# Reading a minibinder interface on a YD repeat-containing protein

The target is a YD repeat-containing protein from Xanthomonadaceae, or possibly one domain of it.

Target sequence: MTRILYARDEAGNEHRVIQRLEAAGGEDAHGGARMVYTLEDGSPVRRVDSETFQIVSTGAYISAVEA

The binder is an 84-residue helical minibinder that starts as: PAFAELAKKNPELQDYLFGLWDFLEDGGSSVIQMIKSFFSSFIDSLIKKDDPDAEGVTKEELEELKKEFKKDPKAVLKEFKKAQ

Predicted complex (target, then binder):
């Protein structure tokens, strides 16, 4: 399952974050189902809390905005 | 109420519950069975880790949470969201 959420950085730039719920399967079955966040370009994003994420490559924090 | 406390002590669990709530809010009843399956798989992966938590969430607590989620996933997610 895939959703798009929008988040804004401290400079006011808006980012589209791809939220993906991945099924367990293949060799990674022991990894189980995973919640994966990326920017549109595939850059990894981690969730900090209910409304805050971090762009892993830069360390920049982005805050969820209304869909 | 015990589920919200467990999530506060396990960031990976907390993050996953936030995500499942997002999908439930968007998809409603149509995604419930899928969410149950995904949560069960996620919890199983946490149990299989050599160190299932850093702050006292035990294998027994994770099994209980998995059982409660299977029983009523909407209630668990609503309680989790309400505690935020």
């Amino acid at each position: 399952m895939t959703r798009i959420l929008y988040a804004r950085d401290e400079a006011g730039n808006e980012h589209r974050v791809i939220q993906r719920l991945e099924a367990a399967g293949g060799e990674d079955a022991h990894g189980g189902a995973r919640m994966v966040y990326t920017l549109e370009d595939g850059s990894p994003v981690r969730r900090v809390d209910s409304e805050t994420f971090q762009i892993v490559s830069t360390g920049a924090y982005i805050s969820a905005v209304e869909a | 109420p015990a589920f919200a406390e467990l999530a506060k002590k396990n960031p990976e669990l907390q993050d996953y519950l936030f995500g499942l709530w997002d999908f439930l809010e968007d998809g409603g009843s149509s995604v419930i069975q899928m969410i149950k399956s995904f949560f069960s798989s996620f919890i199983d992966s946490l149990i299989k880790k050599d160190d299932p938590d850093a702050e006292g969430v035990t294998k027994e607590e994770l099994e209980e949470l998995k059982k409660e989620f299977k029983k009523d996933p909407k209630a668990v997610l609503k309680e989790f969201k309400k505690a935020q």

The site lies mostly on the target's strands. Target M1, L21, A23, A33 and M35 form a hydrophobic patch, bordered by a loop at G31 and G32 and by the polar residues R3, Q19, R47, D49 and S50. The binder meets this surface with helices 2 and 3.

All structures and outcomes here are computed, and none has been confirmed by experiment. Each variant is made from the best design so far and compared with it, and every change is to the binder.

## The patch around target L21 and the helical scaffold

Variant 1 makes L20Y + F38W. Binder L20, in helix 2, rests on target L21, while F38, in helix 3, covers target M1, L21, E22, A23 and A33. Is the pair likely to strengthen binding?

Result: No, predicted binding is far weaker, and the binder has no reliable placement. The larger rings may crowd the patch, though either could be responsible.

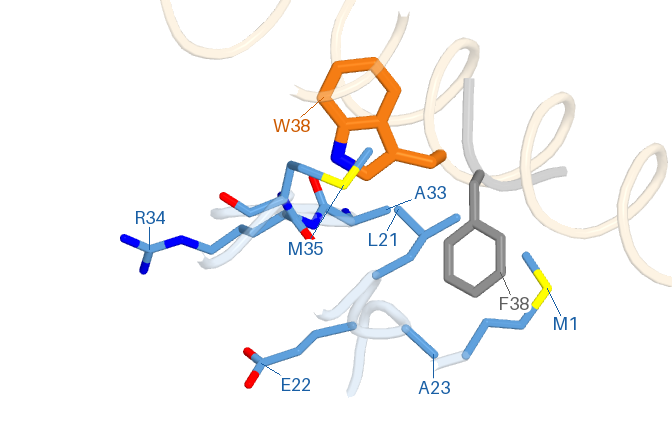
F38W overlaid on the earlier pose near target M1, L21, A23 and A33, with the old side chain gray, the new one orange and target residues blue. Only one of the repeated predictions is pictured each time, with dashes for its possible hydrogen bonds; the text follows the consensus of the predictions, so the two can differ.

Variant 2 makes Y16M + F23M in helix 2. Binder Y16 touches target L21, A33, R34 and M35, and binder F23 spans target M1, T2, R3, Q19, L21 and M35. True or false: the binder is now predicted to bind less well.

Result: True, it is expected to bind less well, and its position is uncertain. Flexible methionine may be a poor substitute for the broad F23 ring, but that change is not tested alone.

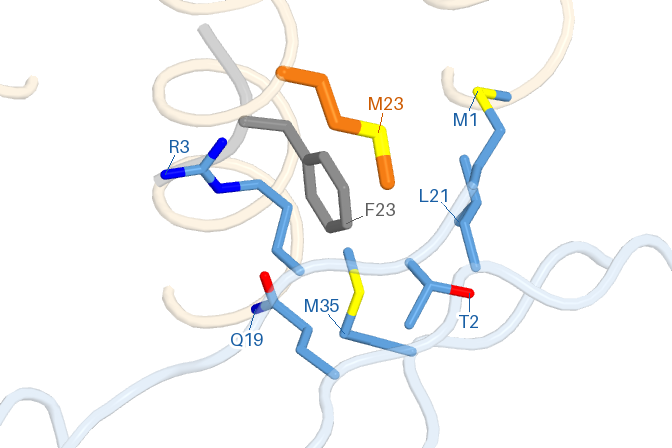
F23M beside target M1, R3, Q19, L21 and M35.

Variant 3 makes L77A in helix 5, where the leucine has no lasting contact with the target. What happens to predicted affinity?

Result: Predicted affinity falls sharply, and no dependable complex emerges. Interface contacts do not explain this. The leucine may support the binder's own fold.

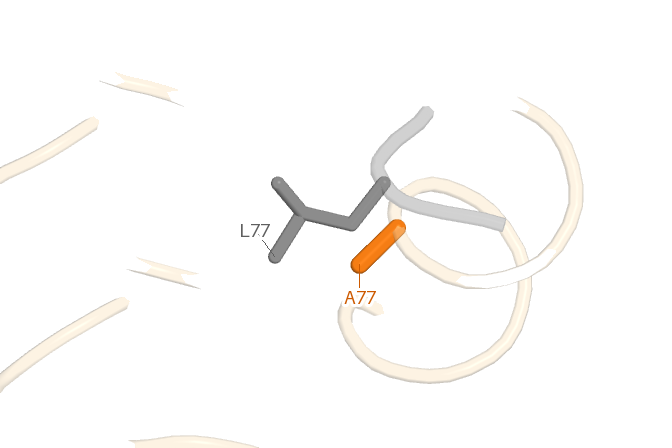
L77A, with no target residue near enough to draw.

Variant 4 makes F18D + L20M in helix 2. Binder F18 lies against target R47, D49 and S50, and binder L20 against target L21. Is the binder expected to bind more or less avidly?

Result: Far less avidly, the prediction suggests, with no settled binding position. Aspartate removes a ring and brings negative charge near target D49, a plausible cost, although L20M may also contribute.

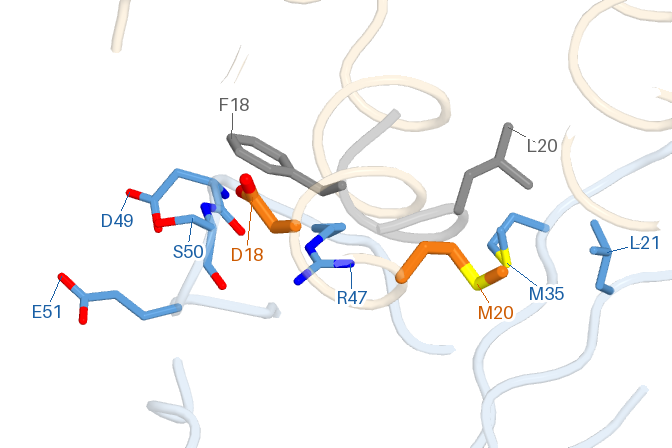
F18D + L20M overlaid on the earlier pose, with target L21, M35, R47, D49 and S50.

Variant 5 makes F23K + F38M, replacing two rings whose contacts both include target M1 and L21. Does it sort as a stronger binder, a weaker binder or no different?

Result: A much weaker binder in the prediction, and one that cannot be placed with confidence. Burying lysine's charge on a hydrophobic patch beside target R3 is probably unfavorable, but the share due to F38M is unknown.

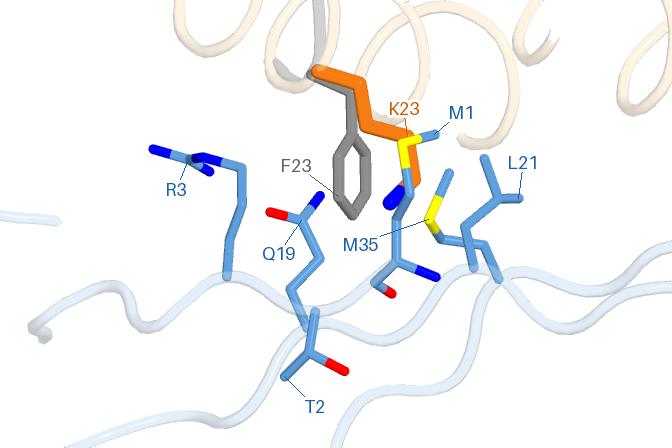
F23K overlaid on the earlier pose, among target M1, R3, Q19, L21 and M35.

Variant 6 makes D15Q + F38V. Binder D15, in helix 2, only grazes target Y37, R47 and V48, while binder F38 sits on the hydrophobic patch. Is stronger binding likely?

Result: No, the pair is predicted to weaken binding, and the new contacts are uncertain. Short, branched valine might suit this part of helix 3 poorly, or the glutamine might be at fault.

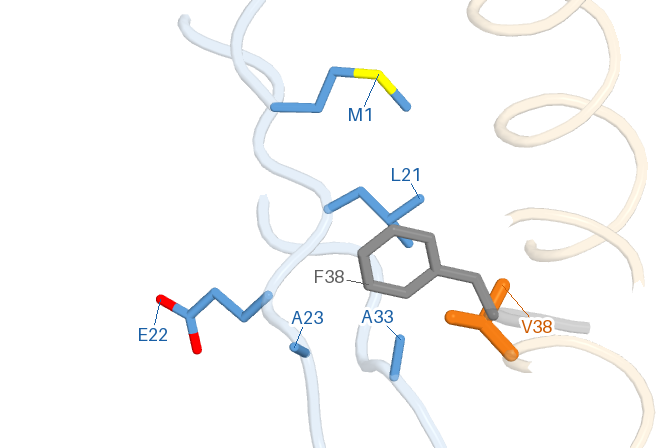
F38V facing target M1, L21, E22, A23 and A33.

Variant 7 makes F38W alone, enlarging the ring that covers target M1, L21, E22, A23 and A33. True or false: predicted binding falls short of the best design so far.

Result: True, computed binding is far poorer, with no convincing docked arrangement. Tryptophan's double ring is probably too bulky here, which could be enough to account for variant 1. The starting design remains the best design so far.

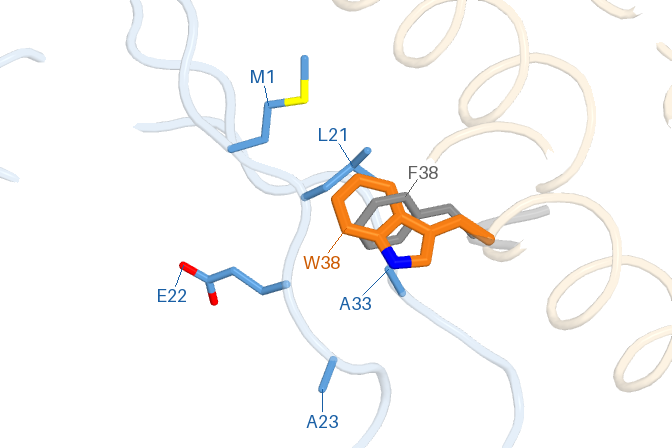
F38W next to target M1, L21, E22, A23 and A33.

## The flanks of the patch

Variant 8 makes F18H + S41L. Binder F18 leans on target R47, D49 and S50, and binder S41, in helix 3, brushes target G32 and A33. How does predicted affinity respond?

Result: It holds about steady in the prediction, and the pair is not kept. Binder H18 retains target R47 and S50, binder L41 meets target G32, and binder F38 loses target M1. Small gains and losses may cancel.

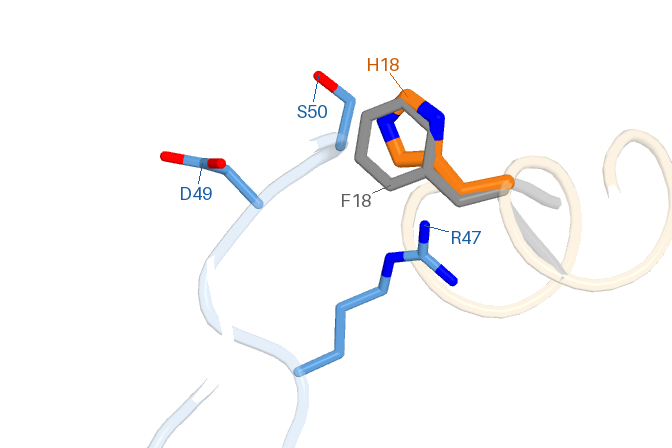
F18H with target R47, D49 and S50.

Variant 9 makes Y16M + M34T. Binder Y16 contacts target L21, A33, R34 and M35, while binder M34, in helix 3, touches target M1. Is modelled binding more or less avid?

Result: More avid, by the prediction, and both changes are carried forward. Binder M16 keeps target L21, R34 and M35, and binder T34 still reaches target M1. Elsewhere, binder S41 gains a hydrogen bond to the backbone of target A33, and binder F38 loses target M1.

The slimmer or shorter side chains may let the helices settle differently, though neither change can take sole credit. Since Y16M also appears in variant 2, F23M becomes the likelier cause of that loss.

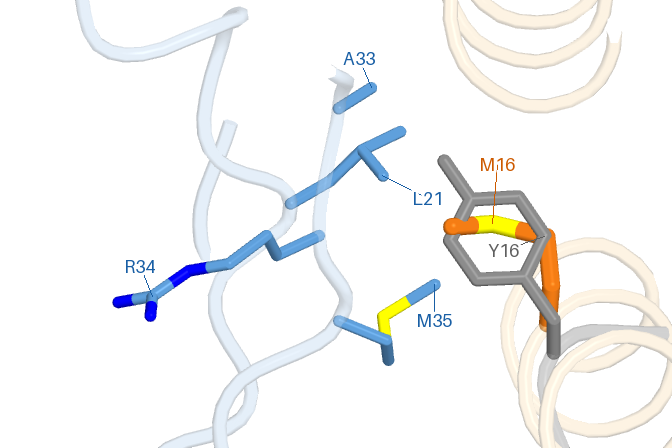
Y16M beside target L21, A33, R34 and M35.

Variant 10 makes D26A + F38P. Binder D26, in helix 2, forms a salt bridge with target R3, and binder F38 now covers target L21, E22, A23 and A33. Which bin fits: stronger, weaker or unchanged?

Result: Essentially unchanged in computed binding, so neither change is adopted. Binder A26 touches target R3 without the salt bridge, and binder P38 touches only target L21. The contacts do not explain why these losses cost so little, but the result suggests that neither the bridge nor this ring is indispensable.

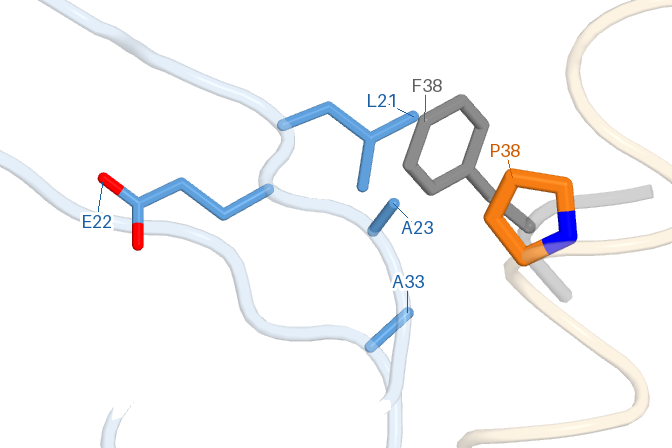
F38P opposite target L21, E22, A23 and A33.

Variant 11 makes S41M, replacing the serine that hydrogen-bonds to the backbone of target A33. Is this likely to strengthen binding?

Result: Yes, stronger binding is predicted, and S41M joins the best design so far. The methionine gives up the hydrogen bond and lies against target G32. Glycine leaves its backbone accessible, and a long, flexible side chain may fit that surface particularly well.

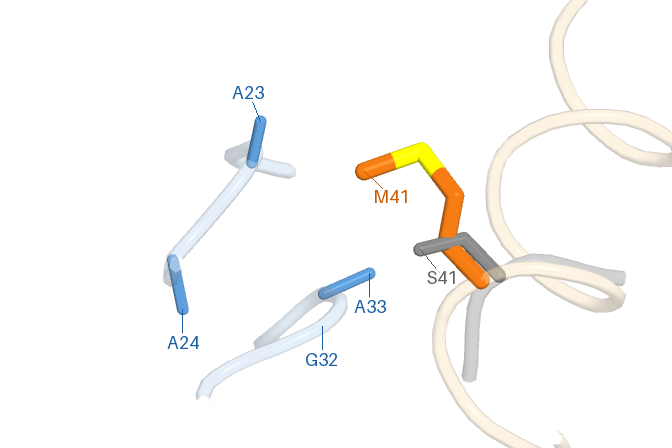
S41M near target A23, A24, G32 and A33.

## Target L21 to A23 and the neighboring loop

Variant 12 makes L20P in helix 2, where the leucine now contacts target L21 and M35. True or false: the binder is no longer expected to match the best design so far.

Result: True, it is predicted to bind far less well, and its placement becomes unreliable. Proline lacks the backbone hydrogen needed for helical hydrogen bonding, so it probably distorts this helix as well as removing the leucine's packing.

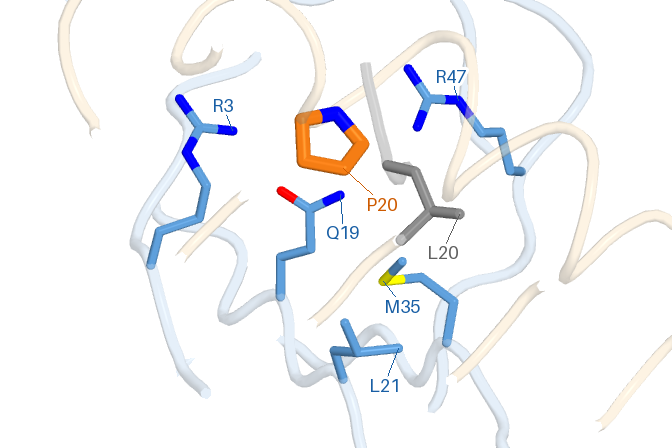
L20P overlaid on the earlier pose, near target Q19, L21 and M35.

Variant 13 makes F38Y + K81M. Binder F38 rests on target L21, E22, A23 and A33, while binder K81, in helix 5, only skims target S50. What happens to computed affinity?

Result: Computed affinity rises, and both changes are kept. Binder Y38 covers the same target residues as the phenylalanine, and binder M81 makes no persistent contact. Tyrosine may preserve the fit while offering a hydroxyl to the polar surroundings, but the contacts give no clear explanation, and either change could supply the gain.

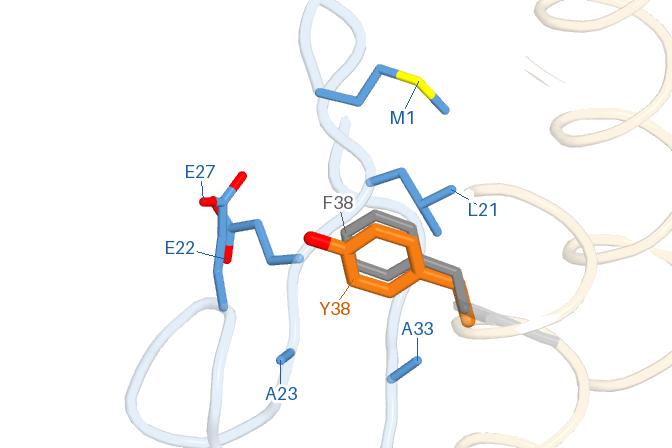
F38Y alongside target L21, E22, A23 and A33.

Variant 14 makes M41Y + F42N in helix 3. Binder M41 now touches target A23 and G32, and binder F42 sits against target A33. Should the binder bind more or less avidly?

Result: Much less avidly, as modelled, with no trustworthy bound position. A rigid tyrosine may fit the loop less well than methionine, and asparagine may forfeit the hydrophobic packing of binder F42. The two effects cannot be separated.

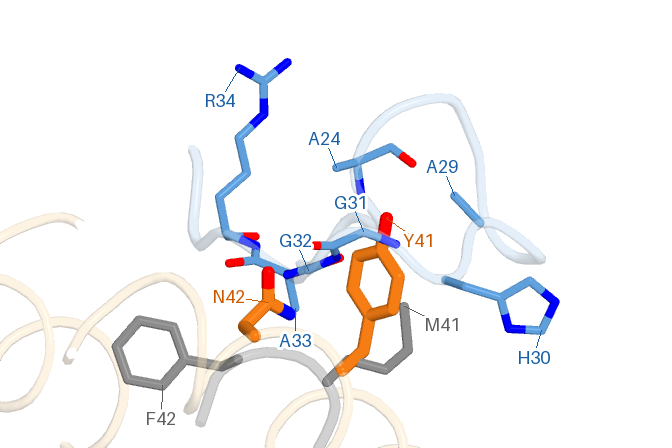
M41Y + F42N overlaid on the earlier pose, by target G31, G32, A33 and R34.

## The polar side near target Q19 and R47

Variant 15 makes G19Q in helix 2. The binder's glycine makes only glancing contact with target Q19, M35, Y37 and R47. Does this give a stronger binder, a weaker binder or no difference?

Result: A far weaker binder is predicted, without a well-defined complex. Light contact need not mean spare room. Glycine probably lets the helix approach the strands more closely than glutamine allows.

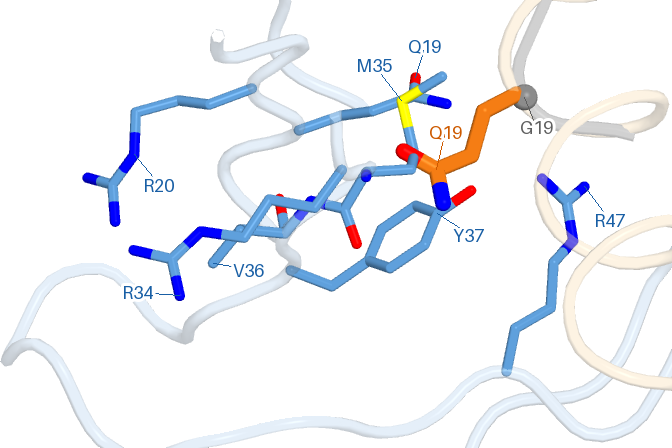
G19Q overlaid on the earlier pose, facing target Q19, M35, Y37 and R47.

Variant 16 makes D15N + F18Y. Binder D15 just reaches target Y37 and R47, and binder F18 lies on target R47, D49 and S50. Is the pair likely to tighten binding?

Result: No, the predicted effect is roughly neutral, and the pair is left out. Binder N15 hydrogen-bonds to the backbone of target M35, and binder Y18 keeps the ring's contacts. The new bond may merely replace one with water.

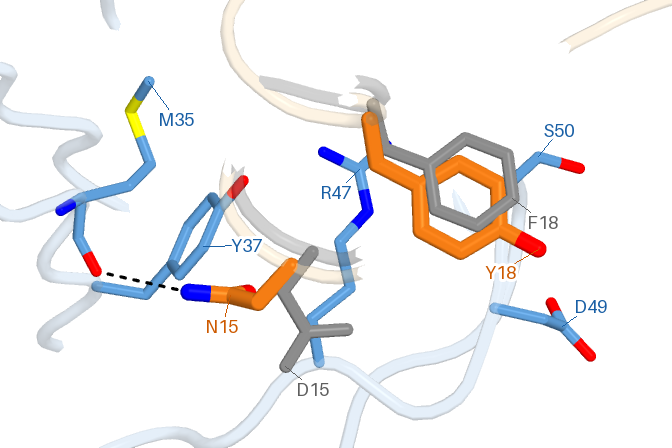
D15N + F18Y with target M35, Y37, R47, D49 and S50.

Variant 17 makes D15N alone, removing a charge that lightly touches target Y37 and R47. True or false: modelled binding is now poorer.

Result: False, it is expected to bind about as well, and the best design so far stands. Binder N15 still only brushes target Y37 and R47, without the hydrogen bond seen in variant 16. The charge here appears to matter little.

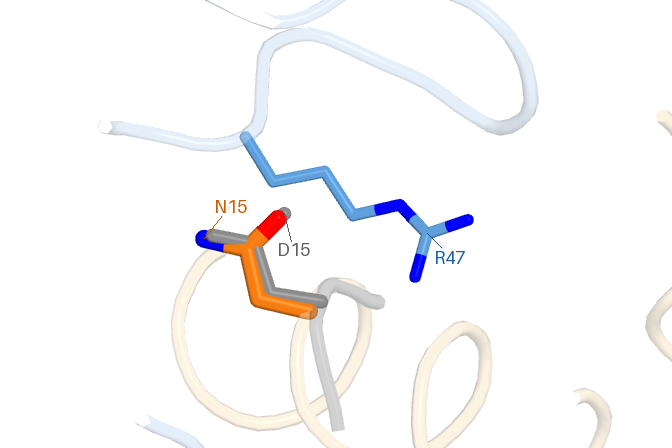
D15N near target R47.

Variant 18 makes D22Y + F23W in helix 2. Binder D22 hydrogen-bonds to target Q19 and forms a salt bridge with target R47, while binder F23 spans target M1, T2, R3, Q19, L21 and M35. What becomes of predicted affinity?

Result: Predicted affinity drops steeply, no reliable pose remains, and the pair is dropped. Tyrosine cannot supply the salt bridge, and tryptophan may overfill the phenylalanine's space. Either could explain the loss.

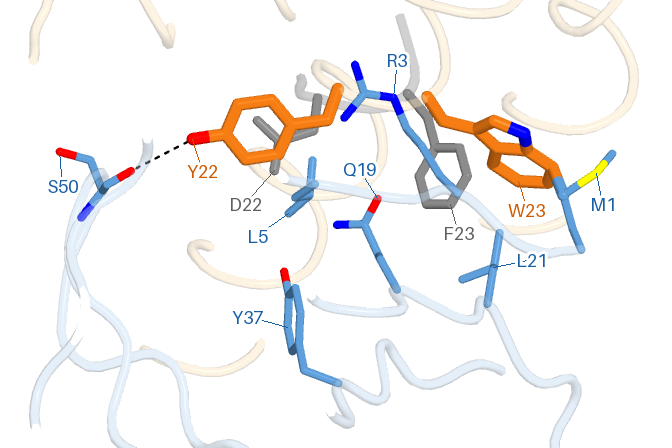
D22Y + F23W overlaid on the earlier pose, among target M1, R3, Q19, L21 and Y37.

## The whole interface

The best design overall carries Y16M + M34T + F38Y + S41M + K81M. It has a confidently modelled interface and is predicted to bind far better than the starting design.

Final sequence: PAFAELAKKNPELQDMLFGLWDFLEDGGSSVIQTIKSYFSMFIDSLIKKDDPDAEGVTKEELEELKKEFKKDPKAVLKEFMKAQ

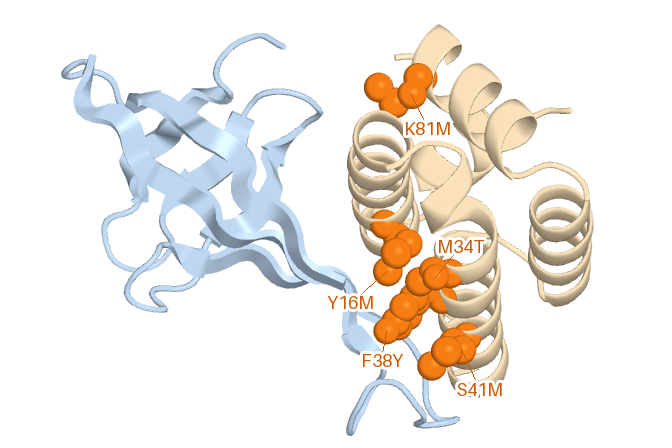
The final complex, with the target pale blue, the binder pale orange and side chains that differ from the start as orange spheres.

The predictions favor close hydrophobic cover of target L21 and M35 by binder helix 2, with methionine at 16, leucine at 20, phenylalanine at 23 and a compact glycine at 19. On the polar side, binder D22 pairs with target Q19 and R47, and a ring at binder 18 lies along target R47 and S50, with histidine and tyrosine tolerated in the pairs tested. The charges of binder D15 and D26 seem less important.

In helix 3, binder V31 and T34 cover target M1, binder Y38 lies across target L21 to A23, and binder F42 meets target A33. Flexible methionine at binder 41, against target A23 and G32, gives the only predicted gain traced to a single change.

The predictions argue against tryptophan at binder 38, proline at 20, glutamine at 19 and alanine at 77, even though that last position lies off the interface. Less firmly, because the evidence comes from paired changes, they also discourage replacing binder D22, F23 or F42, or placing aspartate at 18 or tyrosine at 41.